Interviewer: The target is the Clostridium phage head-tail adapter protein: MNMILESFKKDLITYTIADGYFDREKGEYIKSEKKEITFKGAILPLSEKDLKYLEEGSYSLDDVKLYTNISLQNNSYVTDIVEKKHYKIYGVREYNIIDSTFKRYYMKRVEKIND

The starting nanobody is: EVQLVESGGGLVQPGGSLRLSCAASGRTSSIEIMAWYRQAPGKGRELVAGIAFERYIEYADSVKGRFTISRDNAKNTLYLQMNSLRPEDTAVYYCAALTLGGLPDPDNEKNDKPYWGQGTLVTVSS

This is the structural model for those sequences.
């Protein structure tokens, strides 16, 4: 991974939901459970090249891009704990750099995560 | 290609100030991050301060409150104002730039390139 990009990475949170299931021994449904996962990523503003790529009217000035090595699902949420900002993923691009793989995600700022 | 040329290093007494400059030239429109790193003798290169556009600024804890990074996009020049200098700030200071691909183009995967200047020496000593 690029040394400069690594210097901008910080701890972020994403969320997964364990599926609900029916517990035959108890005879009841066990509801879904939200789980937080901490990961490293760099959040950067959109560049002019990003804006030329994105369809006009599909982005706002608060949109950002995220660089990370982990796989995140489309429509997943990401939280920056320190800045108390929430984002929702709406796009992805995968890159291969010598001996490693990283991904770029495009995200919209949201006021809170859905649950 | 991007070229980076640092200037402004020198010898200064503890408590003094220096202002470093880094002039960027070449294909500078792709630069998304600029930063100052430093390397003291016998140590690894460490981040001092970085800036992504004008809004995303990071500082090493050891320099917060004493150093200020800024960028003049019209001149493609990065600055580091260093105040209240200490002997432990003695190092070679490097300007760095990162170009990041903004387009989903498989043929441009190698546009994400780090560029480094040759460094400028800062010595803080009485």
């Amino acid at each position: 991974m690029n040394m400069i990009l690594e210097s901008f990475k910080k701890d972020l949170i994403t969320y997964t939901i364990a599926d609900g299931y029916f517990d035959r021994e108890k005879g009841e449904y066990i509801k879904s459970e939200k789980k937080e996962i901490t990961f490293k990523g760099a959040i950067l503003p959109l560049s002019e090249k990003d804006l030329k790529y994105l369809e006009e009217g599909s982005y706002s000035l608060d949109d950002v891009k995220l660089y990370t090595n982990i796989s995140l699902q489309n429509n997943s949420y990401v939280t920056d704990i320190v800045e108390k900002k929430h984002y929702k993923i709406y796009g992805v691009r995968e890159y291969n750099i010598i001996d490693s793989t990283f991904k770029r995600y495009y995200m919209k700022r949201v006021e809170k995560i859905n649950d | 290609e991007v070229q980076l040329v640092e200037s402004g290093g020198g010898l200064v007494q503890p408590g003094g100030s220096l202002r470093l400059s880094c002039a960027a030239s070449g294909r500078t429109s792709s630069i998304e991050i600029m930063a100052w790193y430093r390397q003291a003798p016998g140590k690894g290169r460490e981040l001092v301060a970085g800036i992504a556009f004008e809004r995303y600024i990071e500082y090493a804890d050891s320099v917060k409150g004493r150093f200020t990074i800024s960028r003049d996009n019209a001149k493609n020049t990065l600055y580091l104002q260093m105040n209240s200098l200490r002997p432990e700030d003695t190092a070679v200071y490097y300007c760095a730039a990162l170009t990041l691909g903004g387009l989903p183009d498989p043929d441009n995967e190698k546009n994400d390139k780090p560029y480094w200047g040759q460094g400028t020496l800062v010595t803080v000593s009485s």

The structures and binding effects discussed here may be plausible, but all are predicted, not measured.

What does the first mutant, L98V/P104Y, do?

Designer: In the binder's CDR3, Leu98 rests against target Asn2, Ile4 and Leu5, and Pro104 against target Tyr53. The mutant is expected to be a weaker binder than the start, which remains our baseline. It has no reliable pose, so contacts cannot say which change matters.

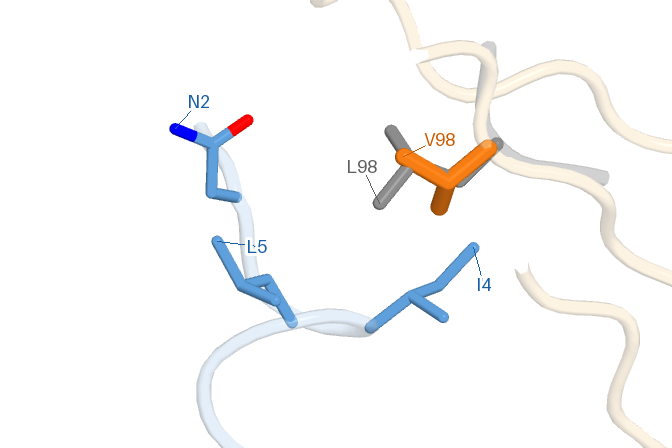
L98V beside target Asn2, Ile4 and Leu5, with the old side chain gray, the new one orange and target residues blue. These views use one predicted model apiece and draw its polar contacts as dashes; the discussion ignores those that don't recur across predictions.

Interviewer: And I33M/P104T?

Designer: Ile33 in CDR1 meets the target's hydrophobic Ile4, Phe8 and Leu44, while Pro104 meets its Tyr53. Again we expect a weaker binder, with no dependable pose. Both mutants remove a proline that may stiffen the loop, but neither isolates it.

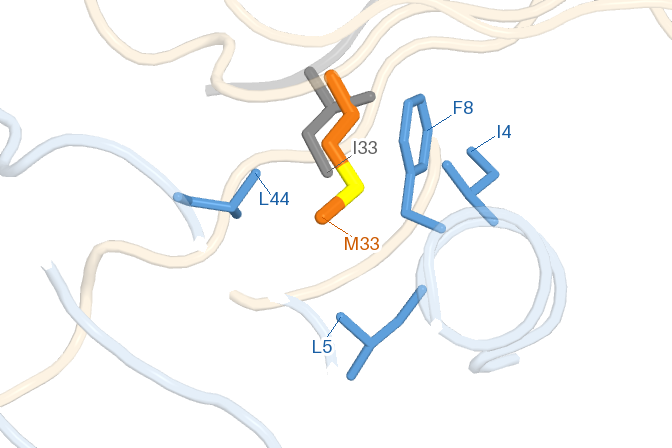
I33M with target Ile4, Leu5, Phe8 and Leu44.

Interviewer: What about A96V/L103D?

Designer: These CDR3 residues touch target Ile4 and Tyr53, respectively. This mutant is also expected to be a weaker binder. Its placement is uncertain, so crowding at 96 or an unwelcome charge at 103 is only conjecture.

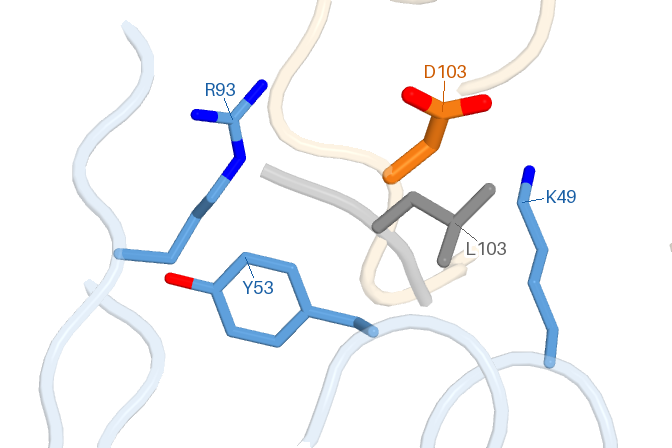
L103D with target Lys49, Tyr53 and Arg93.

Interviewer: How does G101S fare?

Designer: Gly101 in CDR3 makes a backbone hydrogen bond to target Arg104. Predicted binding is about the same, so the baseline stays. Serine keeps that bond, which needs no side chain, and adds contact with target Lys49 to no evident benefit.

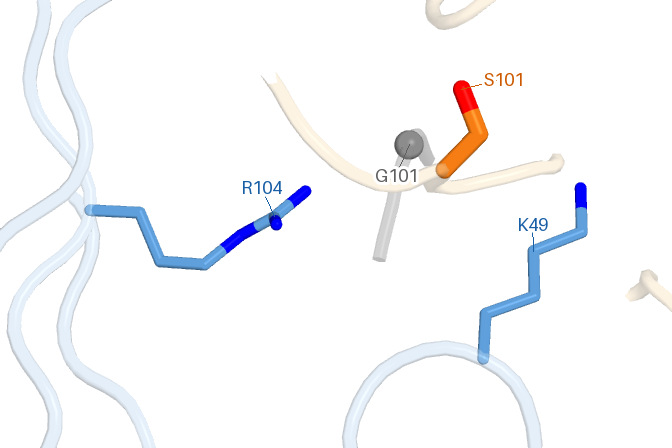
G101S with target Lys49 and Arg104.

Interviewer: What happens with Y56F/L103F?

Designer: Tyr56 in CDR2 lies on target Leu44 and Pro45, and Leu103 on target Tyr53. This mutant is expected to be a stronger binder and becomes the baseline. Phe56 adds target Ile43, while Phe103 shifts to target Arg93 and Tyr106. Shedding a hydroxyl may suit the nonpolar patch around 56, though this pair alone cannot apportion credit.

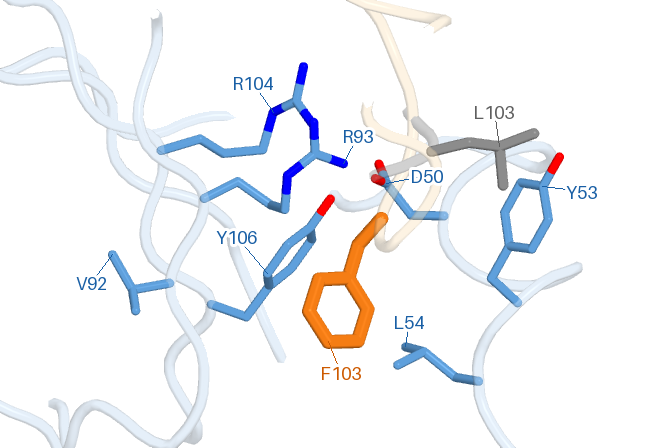
L103F with target residues including Tyr53, Arg93 and Tyr106.

Interviewer: And A96Y on that baseline?

Designer: Ala96 puts its methyl group against target Ile4. With tyrosine, the design is expected to be a much weaker binder. No trustworthy pose emerges, but the ring probably needs more room than this spot offers.

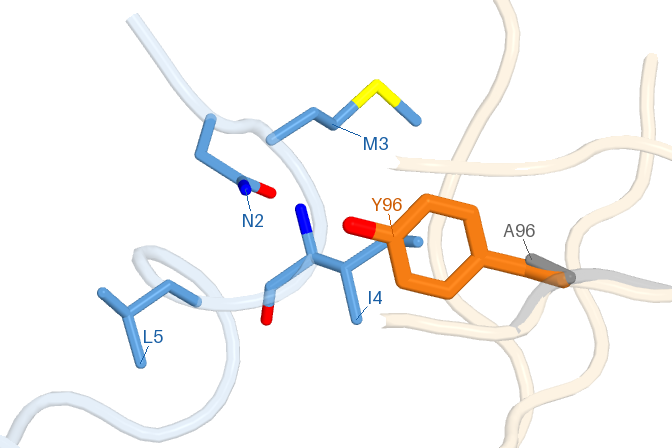
A96Y laid onto the baseline's pose, with target Asn2, Met3, Ile4 and Leu5.

Interviewer: What does P114S do?

Designer: Pro114 in CDR3 only grazes target Asn2 and Ile4. We expect a stronger binder, and the change is carried forward. Ser114 hydrogen-bonds to target Asn2, which may help, as may freeing the backbone from proline's ring.

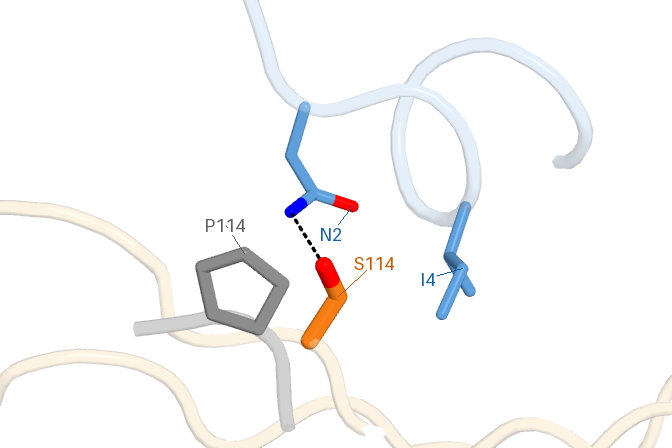
P114S with target Asn2 and Ile4.

Interviewer: How about I51W?

Designer: Ile51 in CDR2 just brushes target Phe8. Expected binding is similar, so isoleucine stays. Tryptophan finds no lasting contact, which may explain the indifference. Elsewhere, binder Asp105 gains a salt bridge to target Lys49, and binder Phe56 loses touch with target Val64.

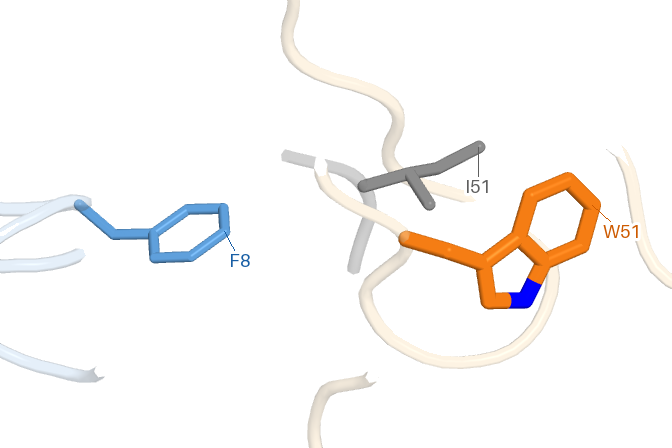
I51W with target Phe8.

Interviewer: And F53S?

Designer: Phe53 in CDR2 leans on target Pro45 and Ser47. The mutant is expected to be a stronger binder, making it the new baseline. Ser53 hardly reaches target Pro45, but binder Arg55 gains a salt bridge to target Asp62. Removing the ring may let the loop settle differently. Binder Ser114 loses its hydrogen bond to target Asn2, so that bond seems dispensable.

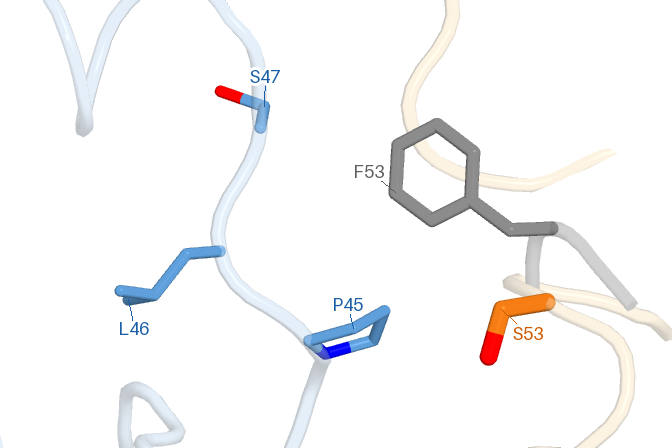
F53S with target Pro45, Leu46 and Ser47.

Interviewer: What does F56Y do here?

Designer: Binder Phe56 now covers target Ile43, Leu44, Pro45 and Val64. Restoring tyrosine is expected to give a weaker binder, so phenylalanine stays. Tyrosine loses Val64 while keeping the others. Its hydroxyl is the only difference, and may be costly to strip of water beside these hydrophobic residues.

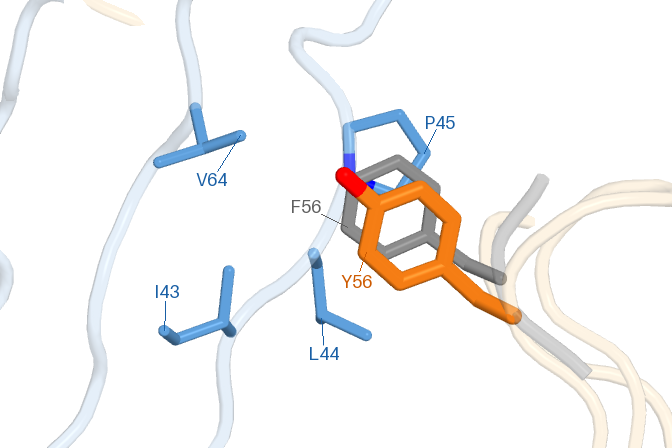
F56Y with target Ile43, Leu44, Pro45 and Val64.

Interviewer: What about A96D/F103R?

Designer: Binder Ala96 touches target Ile4, and in this baseline Phe103 lies against target Lys49, Asp50 and Arg104. A much weaker binder is expected. Asp96 still meets Ile4, probably burying a charge, while Arg103 only skims target Tyr53 and Arg93, in a region whose positive charges may repel it. Binder Arg55 loses its salt bridge, and framework Tyr37 its hydrogen bond to target Ser7. Either change could be responsible.

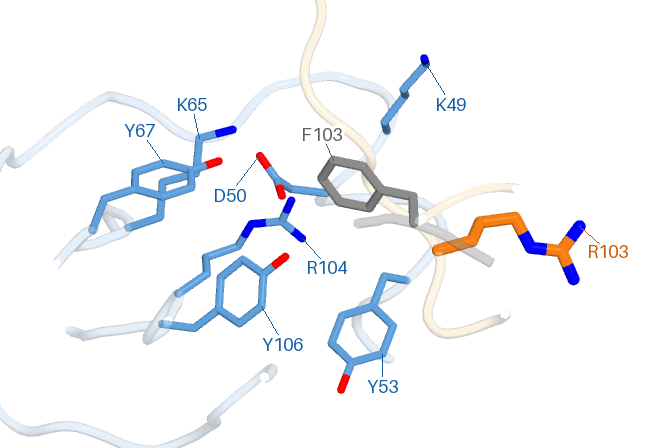
F103R with target residues including Lys49, Asp50, Tyr53 and Arg104.

Interviewer: And F56K/N108E?

Designer: Binder Phe56 sits on its hydrophobic patch, and Asn108 in CDR3 scarcely reaches target Lys49. This pair is expected to bind about as well as the baseline, which stands. Lys56 contacts target Phe8 and Pro45 but nears the like-charged target Lys10, while Glu108 forms a salt bridge with target Lys49. A loss and a gain may cancel, or both may be small.

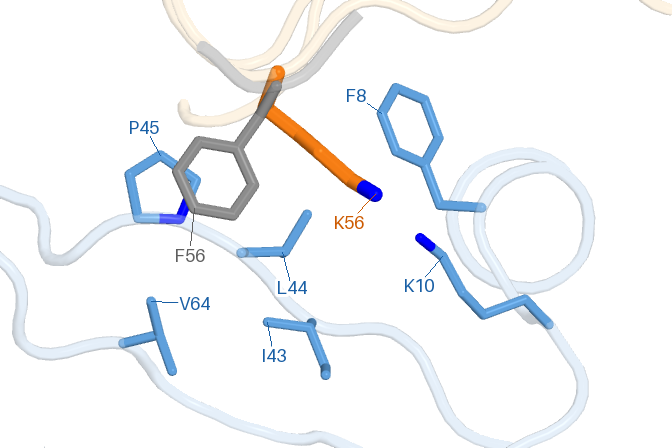
F56K with target Phe8, Lys10, Ile43, Leu44, Pro45 and Val64.

Interviewer: How does N108I fare alone?

Designer: Binder Asn108 has only that glancing contact with target Lys49. Predicted binding hardly moves, and the change is not kept. Isoleucine makes no consistent contact, suggesting a peripheral position.

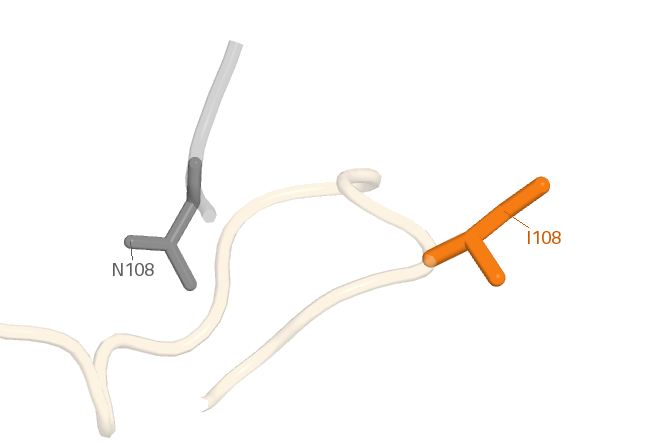
N108I, with the baseline binder laid onto the mutant's pose.

Interviewer: What happens with L98N/L100I?

Designer: In CDR3, Leu98 nestles against target Ile4 and Leu5, and Leu100 against target Tyr67. This mutant is expected to be a far weaker binder. Asn98 keeps Ile4 and hydrogen-bonds to target Asn2, but loses Leu5. Ile100 keeps Tyr67 and adds a backbone hydrogen bond to target Lys49, while binder Arg55 loses its salt bridge. New hydrogen bonds apparently fail to repay those losses, though neither change is isolated.

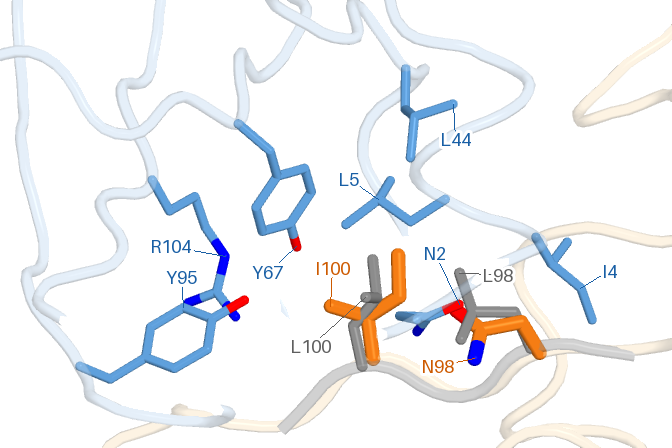
L98N/L100I with target residues including Asn2, Ile4, Leu5 and Tyr67.

Interviewer: And F103Y?

Designer: Binder Phe103 rests on target Lys49, Asp50 and Arg104. We expect a comparable binder, so phenylalanine remains. Tyrosine keeps those contacts, adds target Tyr53, and hydrogen-bonds to target Asp50 and Lys65. Those bonds may merely replace ones made with water.

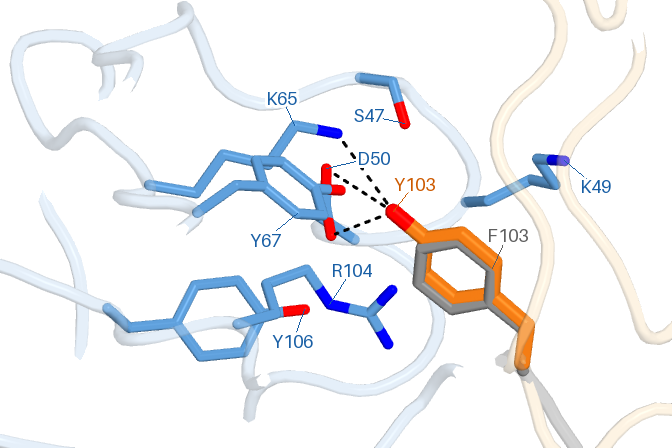
F103Y with target residues including Lys49, Asp50, Lys65 and Arg104.

Interviewer: What about F56V?

Designer: Binder Phe56 spans target Ile43, Leu44, Pro45 and Val64. Binding is expected to be roughly unchanged, and the baseline holds. Valine touches only target Phe8. Binder Arg55 loses its salt bridge, while binder Tyr37 and Ser114 gain hydrogen bonds to the target's Met3 backbone and Asn2, respectively. These may compensate, and the ring itself seems optional.

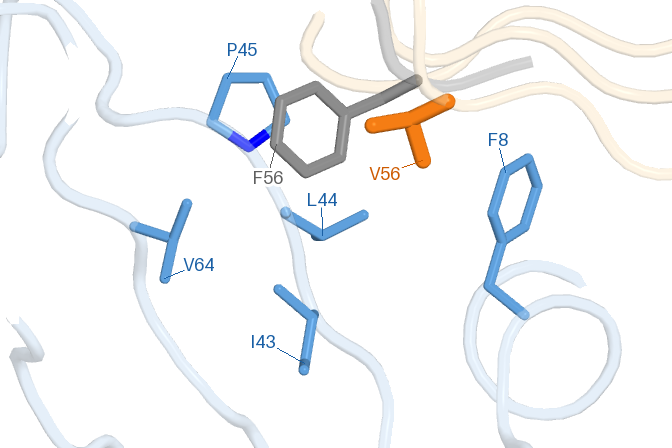
F56V with target Phe8, Ile43, Leu44, Pro45 and Val64.

Interviewer: How does G50R/G101N fare?

Designer: Gly50 in CDR2 lightly touches target Phe8, and Gly101 has its backbone bond to target Arg104. The result is expected to be a much weaker binder. Arg50 hydrogen-bonds to target Ser7 and presses on Phe8, which binder Glu58 no longer touches. Asn101 bonds through its backbone to target Tyr95 instead of Arg104. Added bulk at either glycine may displace the loops.

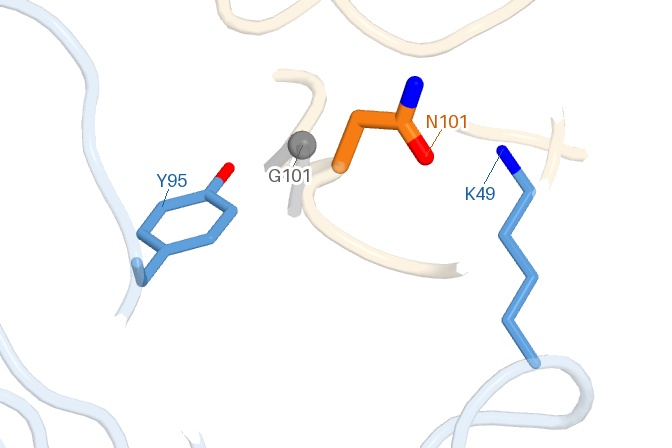
G101N with target Lys49 and Tyr95.

Interviewer: Which design comes out best overall?

Designer: The one carrying F53S/Y56F/L103F/P114S, which has a confidently modelled interface and is expected to be a much stronger binder than the start: EVQLVESGGGLVQPGGSLRLSCAASGRTSSIEIMAWYRQAPGKGRELVAGIASERFIEYADSVKGRFTISRDNAKNTLYLQMNSLRPEDTAVYYCAALTLGGFPDPDNEKNDKSYWGQGTLVTVSS

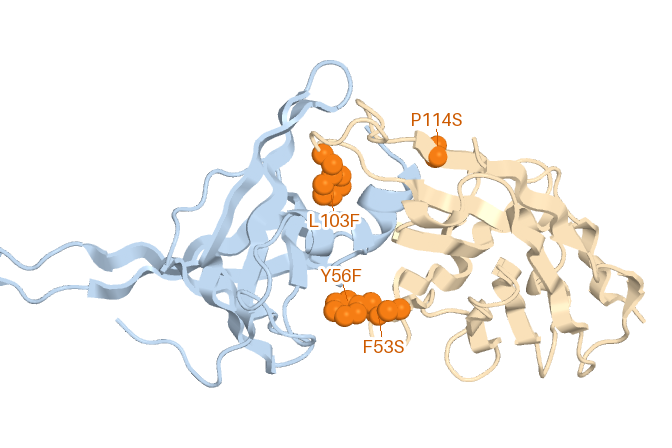
The final complex, with the target pale blue, the binder pale orange and side chains that differ from the start as orange spheres.

Interviewer: What does this target want from a binder?

Designer: The predictions favor nonpolar cover for the target's Met3, Ile4, Leu5 and Phe8, supplied by binder Ile33, Ala96 and Leu98 with framework Tyr37 and Trp116. In CDR2, they prefer phenylalanine to tyrosine at 56, though valine is tolerated, and a small serine at 53, with Arg55 reaching target Asp62.

In CDR3, Leu100 and Pro104 meet target Tyr67 and Tyr53, the backbones of Gly101 and Gly102 bond to target Arg104, and either phenylalanine or tyrosine serves at 103. Serine is preferred to proline at 114. Binder Glu32 pairs with target Lys65, though no mutant tests it.

The predictions argue against bulk at binder position 96. Less certainly, because those changes come in pairs, they disfavor charge at 96 or 103, a smaller or polar residue at 98, replacing Ile33 or Pro104, and enlarging Gly50 and Gly101 together. Extra hydrogen bonds alone do not reliably improve predicted binding.